# Minibinder variants against a translation elongation factor-like protein

The target is a translation elongation factor-like protein from Nitrospirota, and the sequence shown may be one domain of it.

Target sequence: MGDERIGSVIKFFDKNSVAAVKLEFGDLAVGDTIHIKGNDTDFKQKVEVMEFDHKPVEKASRGQFTGIKLSKPAKPFDLVFKVT

The starting design is an 81-residue minibinder: NFEEGLNPEELAAFHKHLPMLRKKLMEAIRELAKKGKPVPKIDVGEFLKIMKDLEELAVKEGVSDEEFHNILMQLLGEVFN

Predicted structure:
């Protein structure tokens, strides 16, 4: 699989199932598939909802923070890959 | 341990910059608390805005991305745990 590391989880908000993610190495857009991986975490999903400053966004660039709605919980330091 | 693996120069920079970023974070938290949004009630949107504001200060003061990440993880443990 051509997984490319693009960032990491900073914090997961359980009530909304949203991960705050820092895009350290690459861009992300709605429609992309991501792989979240850490000690207790290993799953893939399509990015359907992204947000910043309480508003939906269609994309986030390298260097930005963004919120990503996740189907399963994640933890701080979990790695975020873009599946290509 | 977020300090694990840092060389002496990285540790010195970490401890030099941590207090200013802590101060900025606590100011933002206090302002939200005055508006009825204490830490347990902060949502992801408010969190992301605070993170961006901290990063802007970090960049202005010459903090590298890696130093900022390490400081941020320390502060998250102090404030949100």
């Amino acid at each position: 699989m051509g997984d490319e590391r693009i960032g990491s989880v900073i914090k997961f908000f359980d009530k909304n199932s949203v991960a705050a993610v820092k895009l350290e190495f690459g861009d992300l857009a709605v429609g992309d598939t991501i792989h979240i991986k850490g000690n207790d975490t290993d799953f893939k999903q399509k990015v359907e909802v992204m947000e910043f400053d309480h508003k939906p966004v269609e994309k986030a660039s390298r260097g930005q923070f963004t919120g990503i709605k996740l189907s399963k919980p994640a933890k701080p330091f979990d790695l975020v890959f873009k599946v290509t | 341990n977020f300090e694990e693996g840092l060389n002496p120069e990285e540790l010195a920079a970490f401890h030099k910059h941590l207090p200013m970023l802590r101060k900025k974070l606590m100011e933002a938290i206090r302002e939200l608390a005055k508006k009825g949004k204490p830490v347990p009630k902060i949502d992801v949107g408010e969190f992301l805005k605070i993170m961006k504001d901290l990063e802007e200060l970090a960049v202005k003061e010459g903090v590298s991305d890696e130093e900022f990440h390490n400081i941020l993880m320390q502060l998250l443990g102090e404030v949100f745990n």

The site spans several strands and neighbouring loops. The target's strands present hydrophobic Ile10, Phe13, Val18, Ala20 and Phe65 alongside Lys11 and Lys22, while its loops supply Phe52, Asp53, His54 and Phe77. The binder meets this surface mainly through its second and third helices.

All structures and outcomes here are computed predictions, and none was measured experimentally. Each variant is made from, and compared with, the parent sequence, meaning the best design up to that point.

1. Glu66Lys reverses a charge in the binder's third helix, where the glutamate has no steady target contact. The variant ranks far better and becomes the parent sequence. The lysine finds no steady partner either, and a backbone hydrogen bond between binder Glu46 and target His54 disappears. The contacts do not explain the gain, though longer-range electrostatics may contribute.

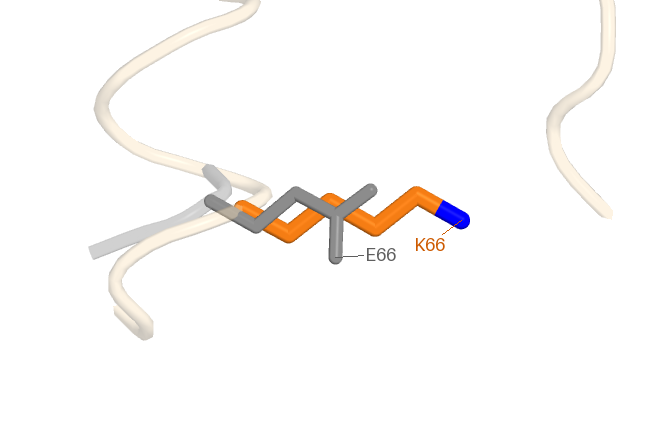
Glu66Lys, with the old side chain gray and the new one orange; target residues, blue in close-ups, are too distant to appear here. These views use one predicted model apiece and draw its polar contacts as dashes; the description keeps to bonds found in a majority of the models.

2. Asp43Leu replaces a binder loop residue that hydrogen-bonds to target His54 and rests against it. This ranks far worse, and the binder cannot be placed with confidence. Leucine is similar in size, but its side chain cannot hydrogen-bond, which probably costs the loop a polar anchor.

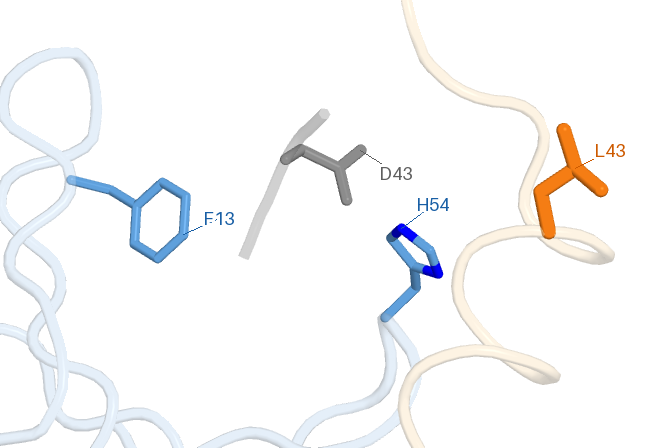
Asp43Leu overlaid on the parent's pose, beside target Phe13 and His54.

3. Leu48Met alters a second-helix residue seated against target Ala20, Phe52, Phe65 and Thr66. The result ranks far worse. Methionine keeps these neighbours and also reaches target Gly67, so lost contacts are not the explanation. Its longer, more flexible chain may fit less well than leucine.

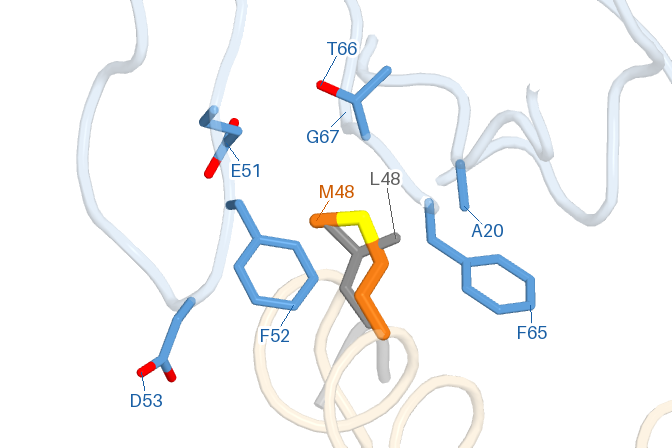
Leu48Met among target Ala20, Phe52, Phe65, Thr66 and Gly67.

4. Asp43Asn puts a neutral amide in place of the carboxylate that hydrogen-bonds to target His54. It ranks worse than the parent sequence. Asparagine only grazes target Phe13 and His54, and binder Leu48 loses contact with target Phe52. Since the shape hardly changes, aspartate's charge probably helps hold the histidine.

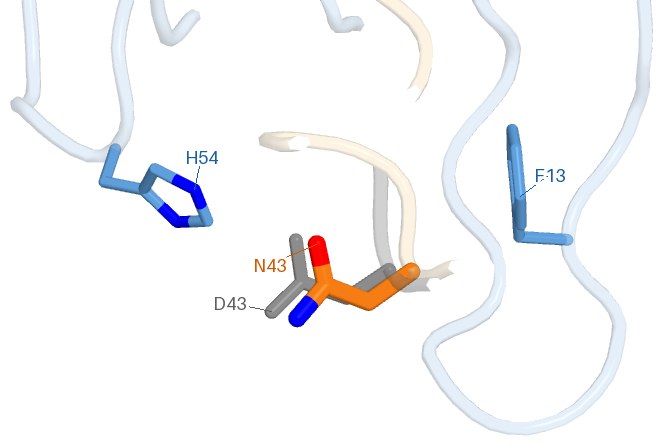
Asp43Asn with target Phe13 and His54.

5. Gly45Tyr adds a large ring to the second helix, where glycine just brushes target His54. The variant ranks far worse. Tyrosine hydrogen-bonds to target Glu51 and lies against both it and His54, but binder Asp43 loses its bond to that histidine and binder Leu48 leaves target Phe52. The added bulk seems to displace more useful contacts than it makes.

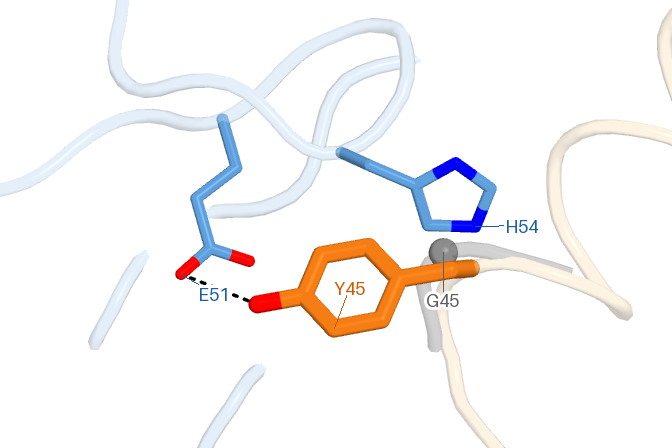
Gly45Tyr next to target Glu51 and His54.

6. Val44Phe enlarges a second-helix side chain that sits on target Phe13 and Val18. It ranks far worse, with no reliable binding arrangement predicted. Both residues are hydrophobic, so the likely problem is a ring too large for the space valine occupies.

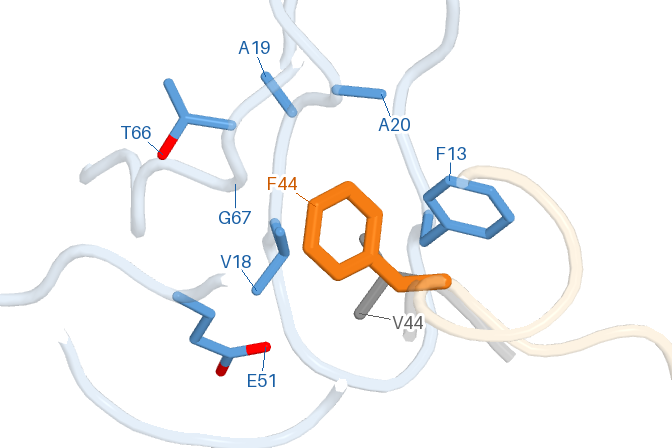
Val44Phe with target residues including Phe13, Val18 and Ala20.

7. Leu72Gln introduces a polar group where the third helix leans on target Phe65. The ranking is far worse, and the binder's placement becomes uncertain. An amide is costly to bury without hydrogen-bond partners and probably makes a poor cover for this ring.

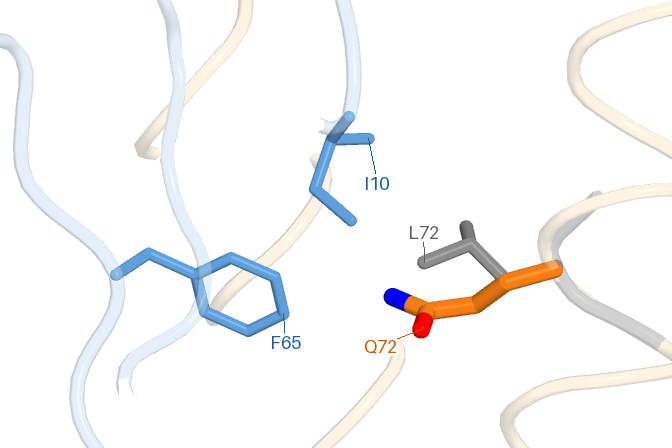
Leu72Gln superimposed on the parent's pose, near target Ile10 and Phe65.

8. Phe47Thr shrinks a second-helix residue that spans target Ile10, Lys11, Phe13 and Ala20. This variant ranks far worse. Of those partners, threonine retains only Phe13. Binder Met51 now reaches target Ile10, but apparently cannot make up for the ring's broad coverage.

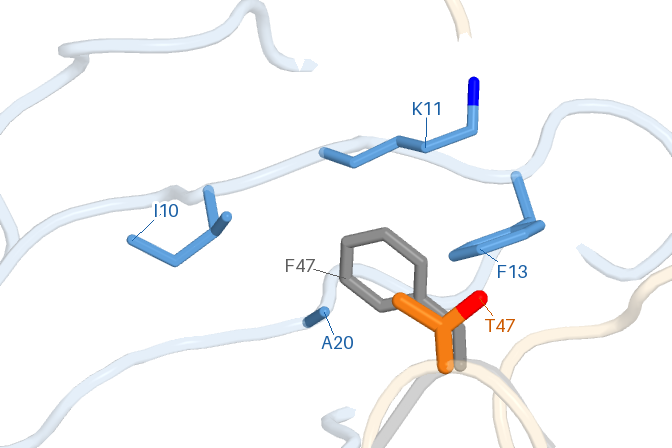
Phe47Thr facing target Ile10, Lys11, Phe13 and Ala20.

9. Phe2Trp, Gly45Tyr, Lys52Trp and Leu72Arg come together. In the parent sequence, loop residue Phe2 touches target Phe77, Gly45 grazes target His54, second-helix Lys52 lies on target Phe52, and Leu72 meets target Phe65. The combination ranks far worse and yields no dependable pose. Gly45Tyr is harmful alone, and arginine at a hydrophobic contact may add to the damage, but the effects cannot be separated.

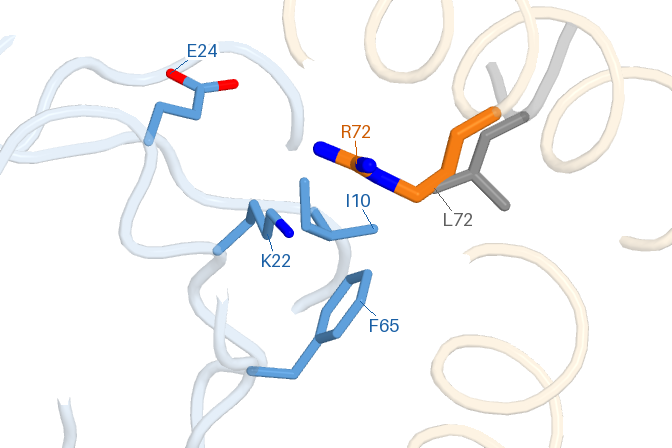
Leu72Arg with target Ile10, Lys22, Glu24 and Phe65.

10. Phe47His places a smaller, polar ring where phenylalanine covers target Ile10, Lys11, Phe13 and Ala20. It ranks far worse, leaving the modelled complex uncertain. A flat ring alone seems insufficient on this largely nonpolar patch.

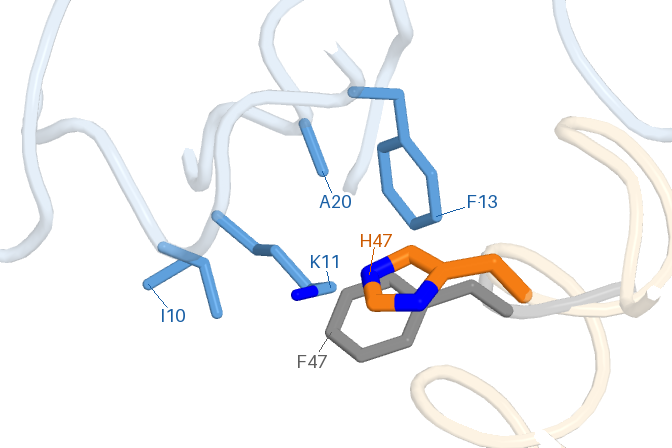
Phe47His laid onto the parent's pose, with target Ile10, Lys11, Phe13 and Ala20.

11. This variant combines Phe2Tyr, Asp43Phe, Lys52Trp and His69Asn. The first three original residues contact target Phe77, His54 and Phe52 respectively, while third-helix His69 skims target Ser8, Glu24 and Phe77. Together the mutations rank worse. The pose shifts: Tyr2 stays on target Phe77, Phe43 meets target Phe13, Lys15 and Asn16, Trp52 only brushes target Phe65, and Asn69 has no steady partner. Binder Leu48 and Phe80 also lose target Phe52 and Lys11 respectively. The shift may account for the decline, though no single mutation can be blamed.

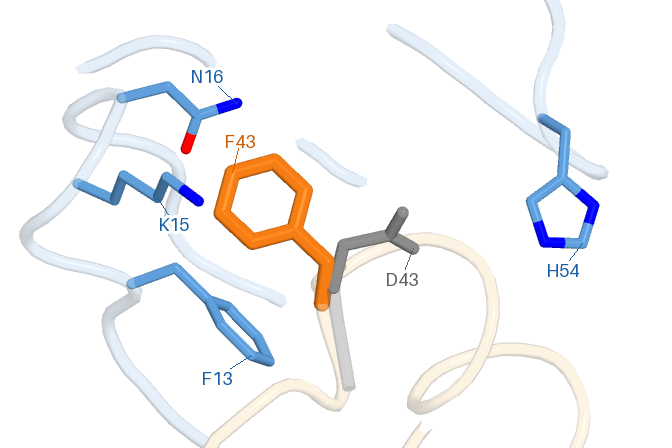
Asp43Phe with target Phe13, Lys15, Asn16 and His54.

12. Phe47Asp substitutes a short acid for the ring lying across target Ile10, Lys11, Phe13 and Ala20. The design ranks far worse, and no trustworthy pose emerges. As with threonine and histidine, lost hydrophobic coverage is the likely cause, perhaps compounded by the cost of burying a charge.

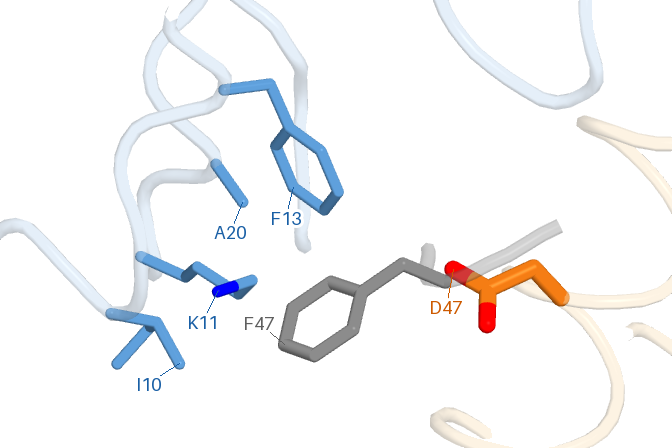
Phe47Asp overlaid on the parent's pose, facing target Ile10, Lys11, Phe13 and Ala20.

13. Leu76Val shortens a third-helix residue that rests on target Ile10. It ranks far better and joins Glu66Lys in the parent sequence. Valine only lightly touches target Ile10 and Lys11, but binder Met73 gains contact with target Pro76, and binder Phe80 gains a backbone hydrogen bond with target Lys11. The smaller side chain may let the helix settle more favorably.

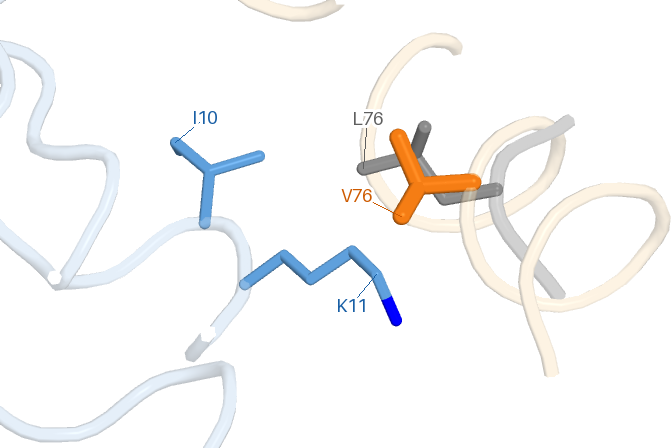
Leu76Val beside target Ile10 and Lys11.

14. Leu48Phe brings a ring into leucine's place among target Ala20, Phe52, Phe65 and Thr66. The outcome is a far worse ranking. Phenylalanine keeps those contacts and adds target Gly67, and binder Val76 gains target Ile10. However, binder Val44 loses target Val18, and binder Glu55 comes off target Phe65. Taken with the methionine result, this suggests a pocket that suits leucine's size and shape.

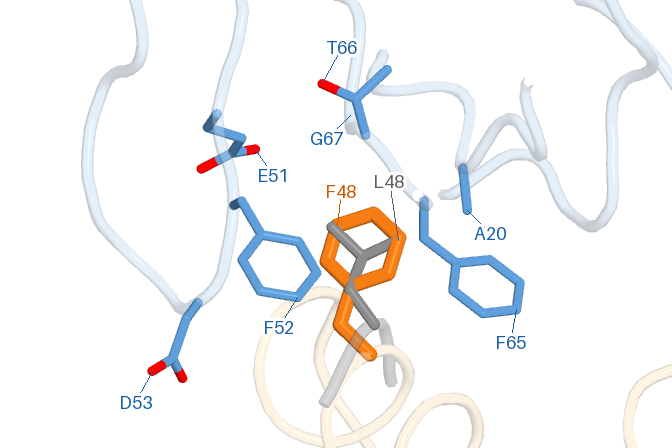
Leu48Phe among target Ala20, Phe52, Phe65, Thr66 and Gly67.

15. Glu55Asp trims a second-helix acid that forms a salt bridge with target Lys22 and touches target Phe65. It ranks about the same, so the parent sequence keeps glutamate. Aspartate holds the ring contact but loses the bridge. New contacts may compensate: binder Phe68 meets target Lys22, binder His69 hydrogen-bonds to target Glu24, and binder Val76 reaches target Ile10.

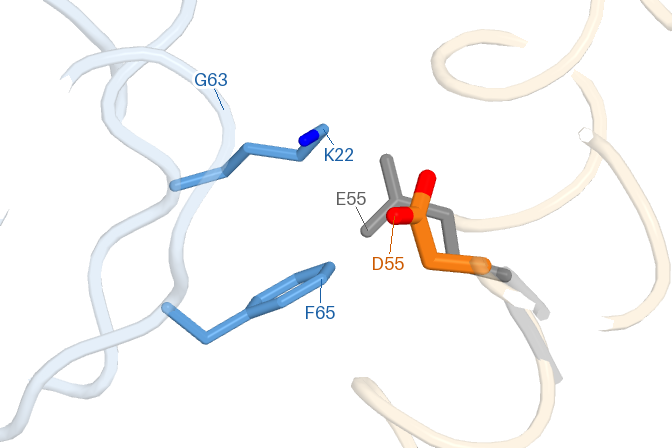
Glu55Asp with target Lys22, Gly63 and Phe65.

16. Lys52Arg exchanges one positive side chain for another where the binder lies against target Phe52. The variant ranks worse. Arginine keeps that contact and adds a salt bridge to target Asp53, while binder Glu46 regains its backbone bond with target His54. Binder Leu48 loses target Phe52, however, which may outweigh the polar gains.

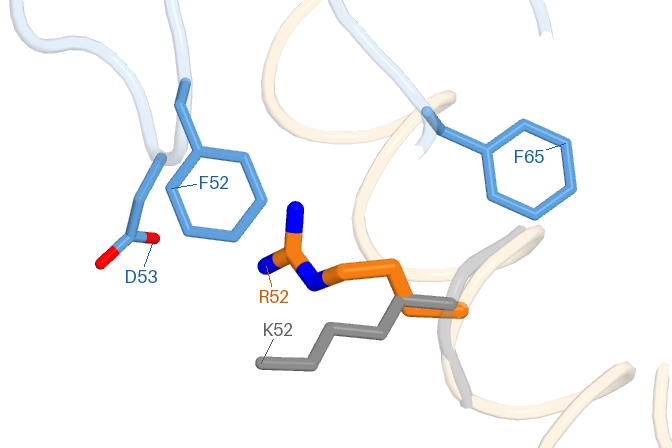
Lys52Arg near target Phe52, Asp53 and Phe65.

17. Glu46Asp and Lys49Arg in the second helix accompany Glu67Val and Leu72Ile in the third. Beforehand, binder Glu46 grazes target His54, binder Lys49 and Glu67 lack steady contacts, and Leu72 sits on target Ile10 and Phe65. The set ranks better and is carried forward. Asp46 makes backbone and side-chain hydrogen bonds with target His54, and Arg49 forms a salt bridge with target Asp53. Val67 has no steady partner, and Ile72 keeps only target Phe65. Binder Asp65 also gains a salt bridge to target Lys22, and binder His69 a hydrogen bond to target Ser8. The added polar contacts plausibly help, but the credit belongs to the set.

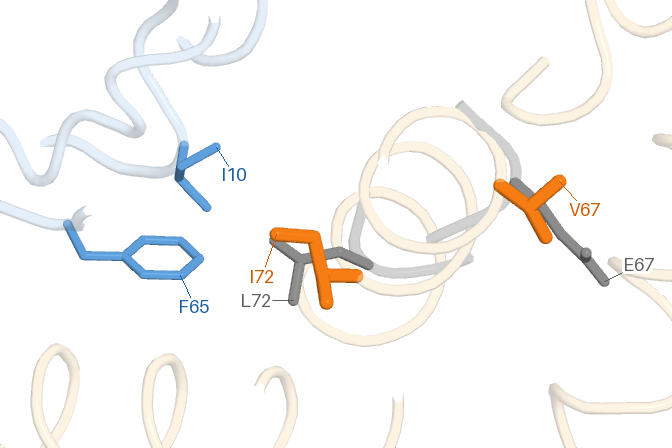
Leu72Ile and Glu67Val, with target Ile10 and Phe65.

18. Arg49Gln removes the charge from the binder residue that lies against target Asp53 and pairs with it. This ranks worse. Glutamine makes no steady target contact, and the bridge between binder Asp65 and target Lys22 also goes. That supports a contribution from arginine's salt bridge, although it does not compare arginine with the original lysine.

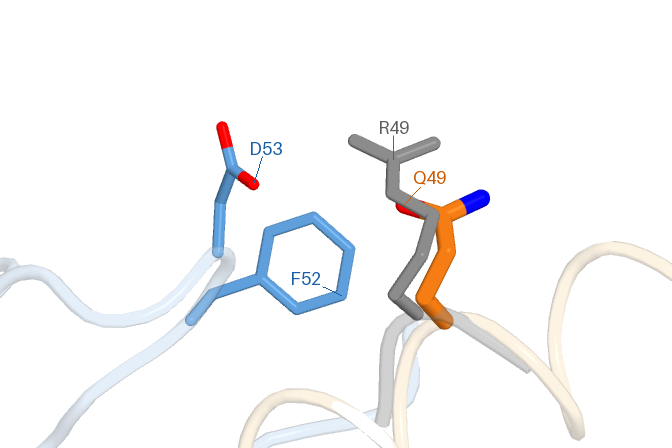
Arg49Gln beside target Phe52 and Asp53.

The best design overall is variant 17, carrying Glu46Asp, Lys49Arg, Glu66Lys, Glu67Val, Leu72Ile and Leu76Val. It ranks far better than the start, and its interface is predicted with confidence.

Final sequence: NFEEGLNPEELAAFHKHLPMLRKKLMEAIRELAKKGKPVPKIDVGDFLRIMKDLEELAVKEGVSDKVFHNIIMQLVGEVFN

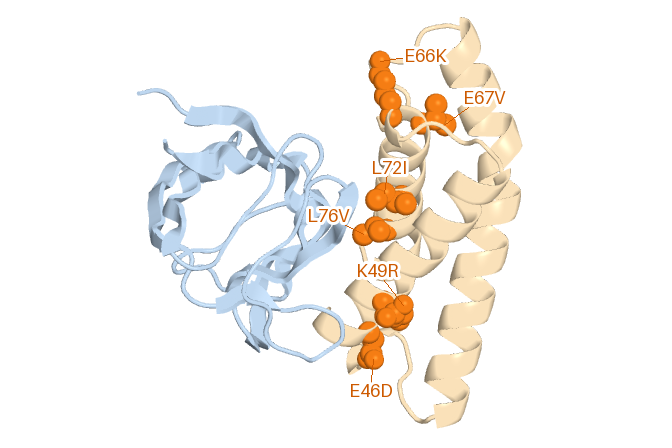
The final complex, with the target pale blue, the binder pale orange and side chains that differ from the start as orange spheres.

Against this target, the predictions favor a closely fitted hydrophobic centre. Binder position 47 calls for a large nonpolar ring over target Ile10, Lys11, Phe13 and Ala20. Binder position 48 suits leucine against target Ala20, Phe52, Phe65 and Thr66, and position 44 suits compact valine against target Phe13 and Val18. On the third helix, leucine or isoleucine at 72 covers target Phe65, and valine is preferred to leucine at 76.

Around that centre, the predictions favor binder Asp43 at target His54 and binder Arg49 at target Asp53, with binder Asp46 supported only as part of a group. Either acid serves at binder position 55, and lysine is strongly preferred to glutamate at 66 despite making no steady contact. The changes to avoid in the binder are polar residues at 47 or 72, large rings at 44 or 45, and methionine or phenylalanine at 48. Extra contacts do not guarantee better predicted binding, and every variant seen to separate binder Leu48 from target Phe52 ranks worse, even when it adds a hydrogen bond or salt bridge.